Side-chain replacements in a minibinder to a Paenibacillus GAF domain-containing protein

Target sequence: MKLSTTDARVTRELAWLCFRSGSDFAALALPEEGRRGMKWALIAGGRGSRLELMRIMPGVGLGGMALRHGAVCRANAADNAEWLAACPVMLAEKLLSGVAFPVFDGSGAPAGVMLFGRRHGLPYAEADAGWIAPLIPRFIEMVGDGAL

Starting binder sequence: MTQKEKIELLIKEVDDAMDEAESTEDELIFNSLQNKLILAEGDIELFKTKEGKDKIIKASIDHLKKFYS

The two are predicted to dock like this:
Amino acid sequence: MKLSTTDARVTRELAWLCFRSGSDFAALALPEEGRRGMKWALIAGGRGSRLELMRIMPGVGLGGMALRHGAVCRANAADNAEWLAACPVMLAEKLLSGVAFPVFDGSGAPAGVMLFGRRHGLPYAEADAGWIAPLIPRFIEMVGDGAL
Amino acid sequence: MTQKEKIELLIKEVDDAMDEAESTEDELIFNSLQNKLILAEGDIELFKTKEGKDKIIKASIDHLKKFYS
Repeated sequence: MKLSTTDARVTRELAWLCFRSGSDFAALALPEEGRRGMKWALIAGGRGSRLELMRIMPGVGLGGMALRHGAVCRANAADNAEWLAACPVMLAEKLLSGVAFPVFDGSGAPAGVMLFGRRHGLPYAEADAGWIAPLIPRFIEMVGDGAL
Repeated sequence: MTQKEKIELLIKEVDDAMDEAESTEDELIFNSLQNKLILAEGDIELFKTKEGKDKIIKASIDHLKKFYS
């Protein structure tokens, strides 16, 4: 999957996804060739943190758990305060609730992670994850052409 | 070197060491150190104080020395 992180269309589509999901923050992490882990490649609603320097390792943080399990993971301050305080992107962006989705390219293993977050602490319910999930493949398809 | 300059240098050195790590233990330790250095560069939470920054700087230098020794 190839993306242009400076493409105005990609930026605009991620911002729309962030809005439609009821989120303050949205980010897509992708593997970088020759490097371990994944990196935040696209960000909407960021607060100026240098997230592009962070690596997402399986099992570390909300995104890393989604990668390890190959399944949606949710967390919020009311139920998971200590865990959220240990999640690097959540700390950096001051997010009080989040949901992370593995992104699949058809090979069976996750090819990326999409994370959404809120700064006001309203949890992502199971039903919210359910209706947000199908928006992600549509976004990837719209922007993932990579202008080969 | 200033505290800011040390943090910027360490982010890069820890990043390189993470790719060179041959054990999961070292890989995860360097990942944790880099995340904290990035938080410190952004003055986030525990790492916005001079003391917090000095602690993560020392921890990063110590582990790099151990790793490359």

The target comes from Paenibacillus sp. UNC496MF, and the binder has 69 residues. The site combines basic target residues (Arg35, Arg36, Arg50 and Arg55) with nonpolar ones (Leu53, Met54, Met57, Pro88, Leu91 and Ala92). The binder's first helix faces Arg35, Arg36 and Arg55, while its second runs from Met57 past Leu53 to Leu91 and Arg50. All structures and binding effects here are computed, and only experiments could confirm them.

Each candidate is built on the running best, initially the starting design, and compared with it. Replacements always refer to the binder.

Candidate 1, carrying p.Glu27Arg, p.Leu28Lys and p.Asn35Trp, comes out behind in the prediction. Binder Glu27 forms a salt bridge with target Arg36, whereas arginine puts a like charge beside it. Lys28 gains packing on target Gly59 and Val60 but approaches another positive residue, Arg68. Trp35 extends the original contact with target Pro88 to Met54, Ala86 and Leu91. Charge repulsion may outweigh the added packing.

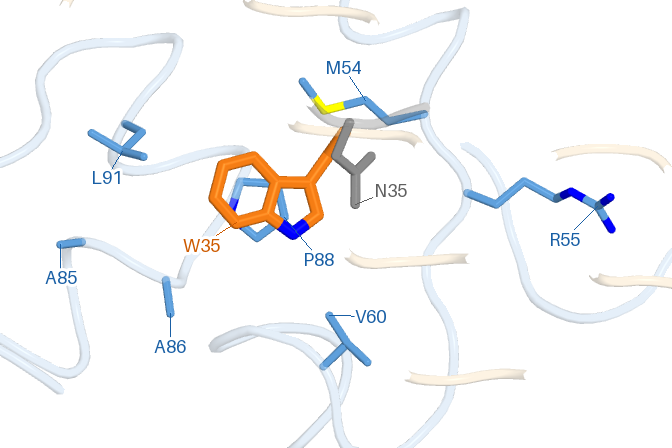
Binder p.Asn35Trp near target Met54, Ala86, Pro88 and Leu91, with the old side chain gray, the new one orange and target residues blue. The close-ups each come from a single predicted structure, whose polar contacts are dashed; the text goes by what most predictions agree on, which may be fewer bonds.

Candidate 2 combines p.Ala21Asp with p.Asn31Gln and is predicted to bind much more weakly. The binder backbone at position 21 still hydrogen bonds to target Arg36. Asn31, however, bonds to the backbone of target Arg55, and the longer glutamine gives this up, lying against Met57 and Val60. Binder Met18 and Asp19 also lose contacts. The missing bond is a plausible cause, although neither replacement is tested alone.

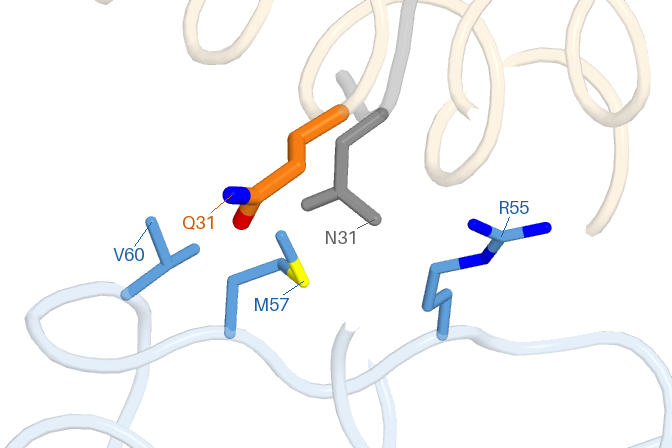
Binder p.Asn31Gln beside target Arg55, Met57 and Val60.

Candidate 3, with p.Asp15Leu and p.Ala21Asp, shows a large predicted loss. The complex cannot be modelled reliably, so its new contacts are unknown. Binder Asp15 normally pairs with target Arg35 and Arg55, and leucine can form neither salt bridge. Asp21, shared with the previous candidate, may also contribute.

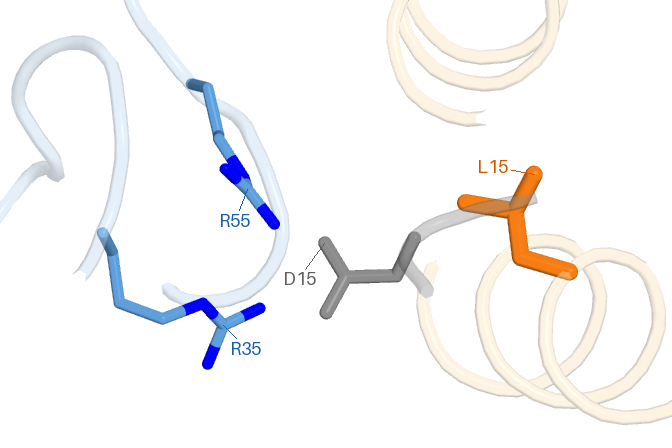
Binder p.Asp15Leu near target Arg35 and Arg55, laid onto the earlier design's pose.

For candidate 4, bearing p.Asp15Arg, p.Ile38Asn and p.Ile44Arg, predicted affinity is far lower. Again the binder's placement is uncertain. Arg15 would face two target arginines, and Asn38 would put a polar amide where isoleucine rests on target Leu53 and Met54. Arg44 would add positive charge near target Lys94, which Ile44 only grazes. Any of these could be costly.

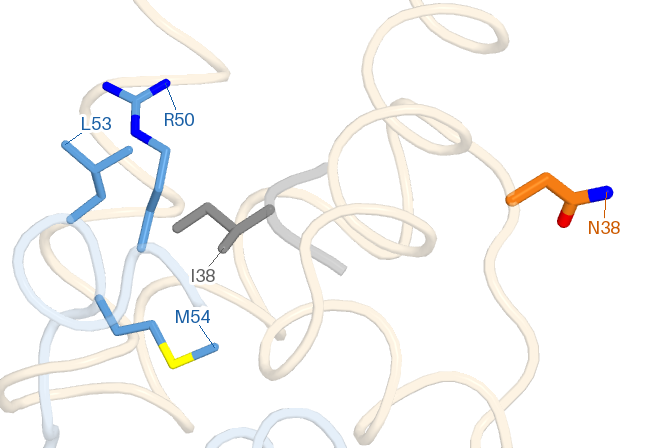
Binder p.Ile38Asn near target Arg50, Leu53 and Met54, laid onto the earlier design's pose.

Candidate 5 introduces p.Glu27His, p.Asn35Asp and p.Leu39Asp, which together are predicted to impair binding severely. No dependable binding arrangement emerges. His27 removes the acidic partner of target Arg36, while the aspartates replace binder residues that sit against target Pro88, Leu91 and Ala92. Covering that nonpolar patch with carboxylates would probably strip them of water without supplying an opposite charge.

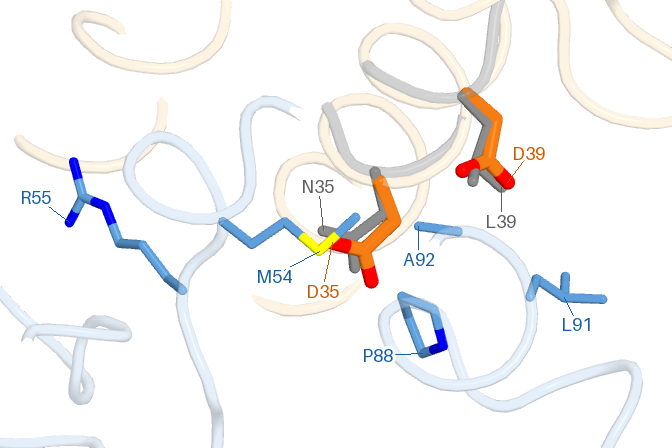
Binder p.Leu39Asp and p.Asn35Asp near target Pro88, Leu91 and Ala92, laid onto the earlier design's pose.

Candidate 6, with p.Glu41Gln and p.Glu45Gln, leaves predicted affinity about the same. Binder position 41 still lies against target Arg50, exchanging its salt bridge for a hydrogen bond. Position 45 has no lasting target contact in either form, and binder Asp43 gains a salt bridge with target Lys94. The charge at 41 thus appears dispensable. The starting design remains the running best.

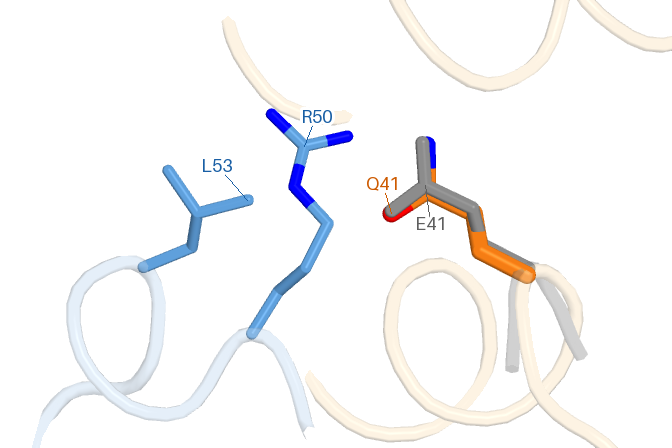
Binder p.Glu41Gln beside target Arg50 and Leu53.

Candidate 7 carries p.Asp15Glu, p.Asn31Gln and p.Ile38Val and comes out far behind in the prediction. Glu15 keeps the salt bridge to target Arg35 but trades Arg55 for Lys39. Gln31 retains the bond to the target Arg55 backbone this time, so loss of that bond cannot explain both Gln31 candidates. The smaller Val38 still meets target Leu53 and Met54. Even conservative changes may disturb the fit, with the lost pairing between position 15 and target Arg55 one possible cause.

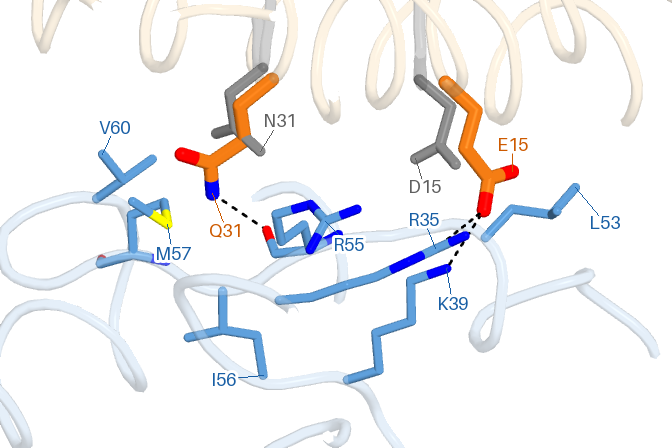
Binder p.Asn31Gln and p.Asp15Glu among target Arg35, Lys39, Arg55 and Met57.

In candidate 8, p.Ile11Leu and p.Glu41Pro give a large predicted loss. The modelled placement is too uncertain to yield contacts. Binder Ile11 has only marginal contact with target Leu53, whereas Glu41 pairs with target Arg50. Proline cannot bond to that arginine as glutamate and glutamine do, and its missing backbone NH may distort the binder's second helix.

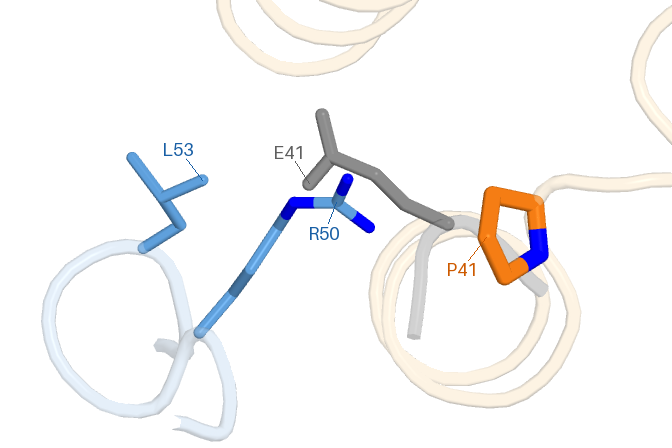
Binder p.Glu41Pro near target Arg50 and Leu53.

Candidate 9, with p.Leu28Tyr and p.Gly42Asn, is predicted to bind more tightly. Where binder Leu28 only skims target Met57 and Val60, tyrosine packs against both and hydrogen bonds to the Pro58 backbone. Gly42 has no persistent contact, but asparagine rests on target Ser49 and bonds to its backbone. Exposed loop backbone offers polar partners that both new side chains can use, so either may contribute. This becomes the running best.

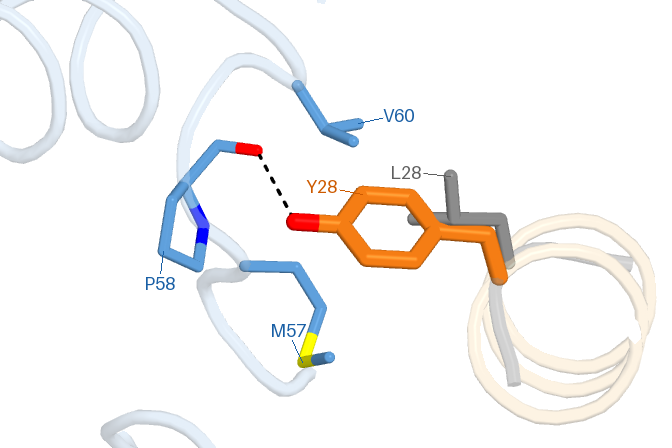
Binder p.Leu28Tyr beside target Met57, Pro58 and Val60.

Candidate 10 adds p.Lys6Gln and p.Ile56Leu, with essentially no change in predicted binding. These positions, in the binder's first and third helices, stay clear of sustained target contact before and after, which probably explains the tolerance. Neither replacement is kept.

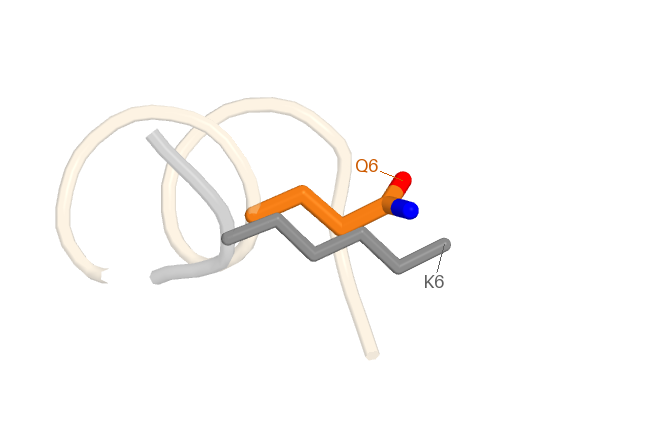
Binder p.Lys6Gln, with no target residue close enough to be drawn.

Candidate 11, comprising p.Asp15Lys, p.Tyr28Phe and p.Ile44Val, is predicted to bind far more weakly. Lys15 loses the salt bridges to target Arg35 and Arg55, and binder Met18 and Asp19 lose their bonds to Arg36. Phe28 lacks the hydroxyl that reaches target Pro58 and only brushes Val60. Val44 keeps target Leu91 but no longer reaches Ala92 or Lys94. The charge reversal is a likely contributor, in line with the other candidates altered at 15.

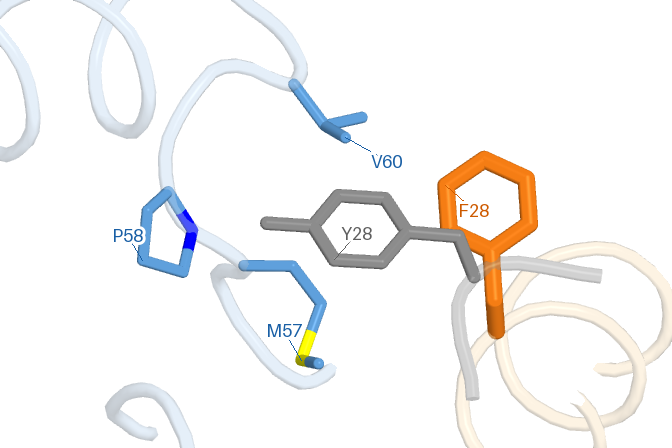
Binder p.Tyr28Phe near target Met57, Pro58 and Val60.

With p.Ile11Leu and p.Glu20Gln, candidate 12 comes out roughly level in the prediction and is not retained. Binder position 11 stays at the fringe, near target Arg50 and Leu53, and position 20 loses only a glancing contact with Arg36. New bonds from binder Glu8 and Gln34 bring no evident net benefit. Tolerance of Leu11 here points to proline as the likelier problem in candidate 8.

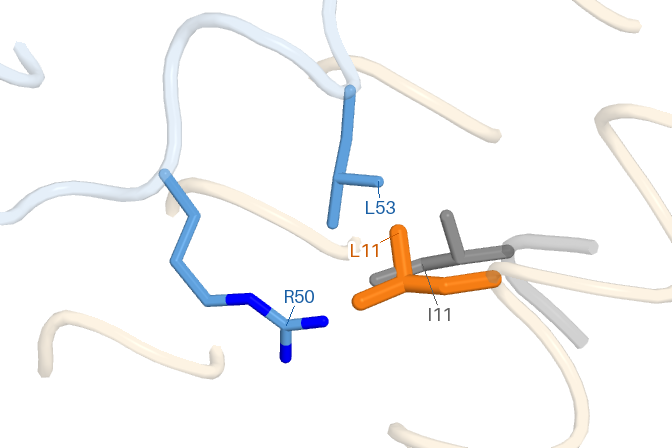
Binder p.Ile11Leu near target Arg50 and Leu53.

Candidate 13 has p.Glu8Lys, p.Tyr28Lys and p.Ile44Asp, and its predicted affinity is much lower. Lys8 places positive charge near target Arg50, where glutamate is only loosely engaged. Lys28 abandons the tyrosine's contacts with target Met57, Pro58 and Val60. Asp44 gains a salt bridge to target Lys94 but gives up packing on Leu91 and Ala92. The new ion pair apparently cannot offset the combined costs.

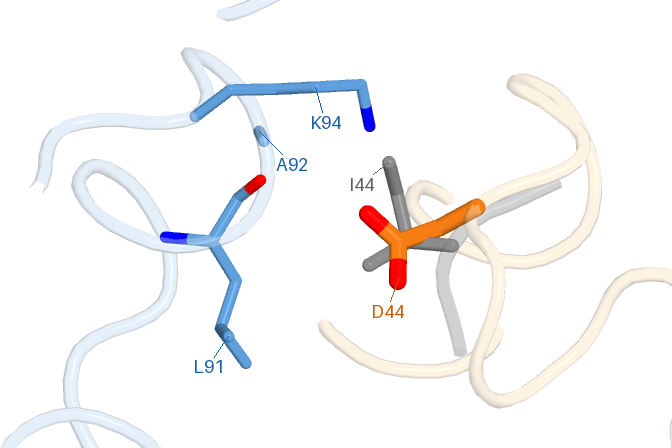
Binder p.Ile44Asp beside target Leu91, Ala92 and Lys94.

Candidate 14 joins p.Glu27Val, p.Tyr28Leu and p.Glu41Ser and is predicted to improve binding. Val27 forfeits the salt bridge to target Arg36 while still packing against Arg36 and Met57. The restored Leu28 contacts target Met57 without the bond to Pro58, and Ser41 replaces the salt bridge to Arg50 with a hydrogen bond. Elsewhere, binder Glu8 pairs with target Arg50 and binder Met18 regains Met57, although backbone bonds to Arg36 are lost. These exchanges do not clearly explain the gain, but they suggest that Glu27, Tyr28 and Glu41 are all dispensable. This is the new running best.

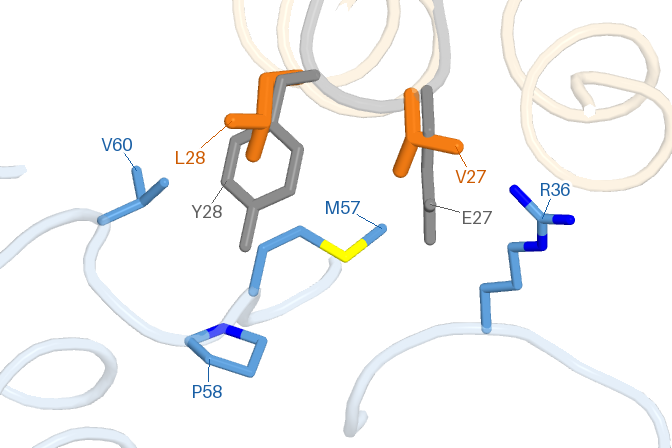
Binder p.Tyr28Leu and p.Glu27Val near target Arg36, Met57, Pro58 and Val60.

Candidate 15, with p.Asn31Phe and p.Ile38Leu, falls far behind in the prediction. Phe31 lies on target Arg55, Met57 and Val60 but cannot make the asparagine's bond to the Arg55 backbone. Binder Val27 and Leu28 both lose target Met57, perhaps displaced by the ring, and Ser41 loses its bond to Arg50. Leu38 keeps target Leu53 and Met54, though its different branching may also matter.

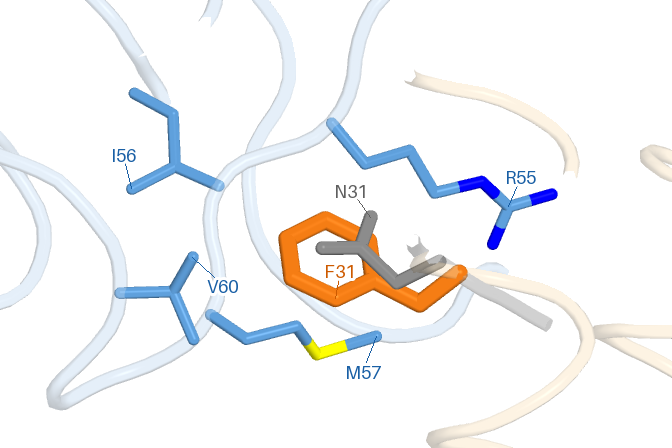
Binder p.Asn31Phe among target Arg55, Met57 and Val60.

Candidate 16 combines p.Glu22Ile, p.Asn31Thr and p.Asn35Lys, for a large predicted loss. The model offers no trustworthy placement. Binder Glu22 is peripheral, just reaching target Arg36. Thr31 may be too short to reach the target Arg55 backbone as asparagine does, and Lys35 would bring charge to the nonpolar surface at Pro88.

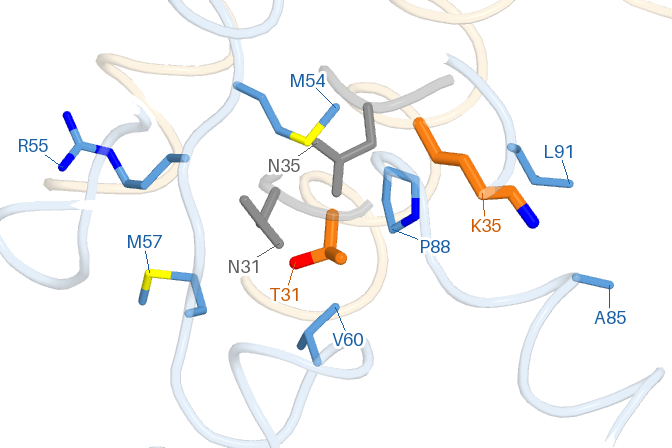
Binder p.Asn35Lys and p.Asn31Thr near target Met54, Arg55, Met57 and Pro88.

In candidate 17, p.Asn35Leu and p.Asn42Tyr are predicted to impair binding greatly. Leu35 adds target Met54 to the existing Pro88 contact. Tyr42 packs against target Ser49 and Arg50, moving its hydrogen bond from the backbone of the former to that of the latter. Binder Leu28 loses target Met57, but the contacts otherwise offer little explanation for so large a drop.

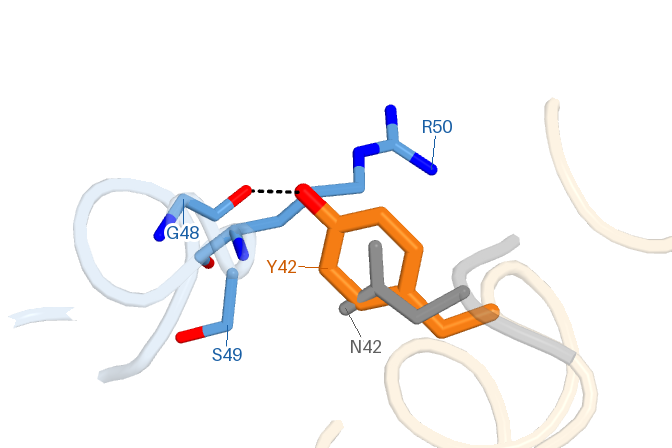
Binder p.Asn42Tyr beside target Gly48, Ser49 and Arg50.

Candidate 18, with p.Asp15Asn and p.Asn42Asp, has lower predicted affinity. Asn15 keeps a hydrogen bond to target Arg55 but loses both salt bridges. Asp42 leaves target Ser49 to pair with Arg50. Since asparagine closely matches aspartate in shape, the result suggests that charge matters at binder position 15, although the change at 42 may share responsibility.

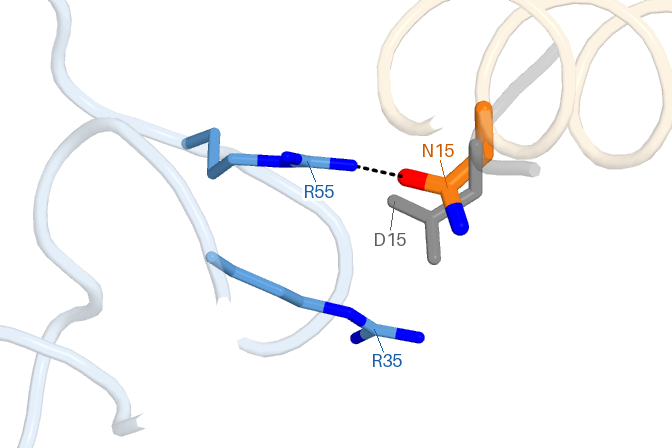
Binder p.Asp15Asn near target Arg35 and Arg55.

Candidate 19 carries p.Gln34His and p.Ile44Asn and comes out ahead in the prediction. His34, like the glutamine, makes only light contact around target Leu53. In the binder loop, Asn44 exchanges packing on target Leu91 for a hydrogen bond to its backbone. Binder Ile38 and Leu39 gain packing on target Arg50 and Met54, respectively, while some contacts with Met57 and Ser49 lapse. The new bond and a better-seated second helix may account for the gain. Both replacements are kept.

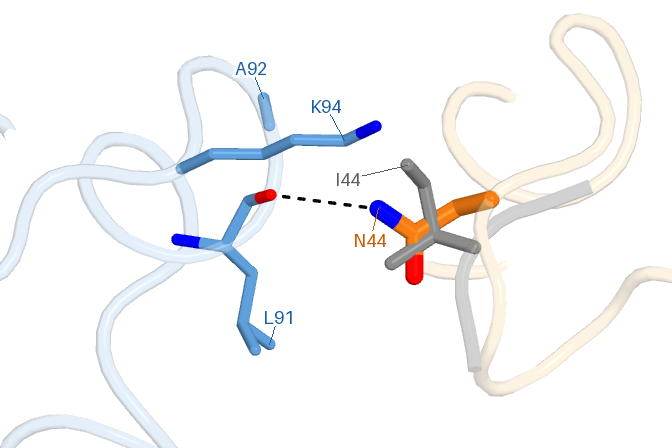
Binder p.Ile44Asn beside target Leu91, Ala92 and Lys94.

Candidate 19 is the best design overall, with a confidently modelled interface and much higher predicted affinity than the start. It differs from that design by p.Glu27Val, p.Gln34His, p.Glu41Ser, p.Gly42Asn and p.Ile44Asn.

Final binder sequence: MTQKEKIELLIKEVDDAMDEAESTEDVLIFNSLHNKLILASNDNELFKTKEGKDKIIKASIDHLKKFYS

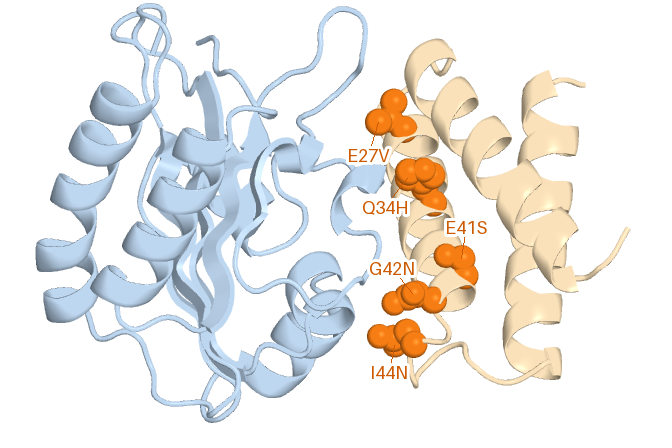
The final complex, with the target pale blue, the binder pale orange and side chains that differ from the start as orange spheres.

Because replacements come in groups, the preferences at single positions remain inferences. The predictions favor aspartate at binder position 15, which joins Asp19 in pairing with target Arg35 and Arg55, while the backbone at 18, 19 and 21 bonds to target Arg36. They also favor asparagine at 31, bonded to the target Arg55 backbone, and at 35, against Pro88. Every candidate that changes 15, 31 or 35 is predicted to bind more weakly. Nonpolar Val27, Ile38 and Leu39 suit the target surface formed by Met57, Leu53, Met54, Leu91 and Ala92. Around the end of the second helix, the predictions favor small, neutral hydrogen-bonding residues: Ser41 for target Arg50, Asn42 for the backbone at Gly48 and Ser49, and Asn44 for that of Leu91. They disfavor positive charge near the target's arginines, charged groups on its nonpolar patch, proline at binder position 41, and added bulk at 31 or 35, even where that bulk makes more contacts.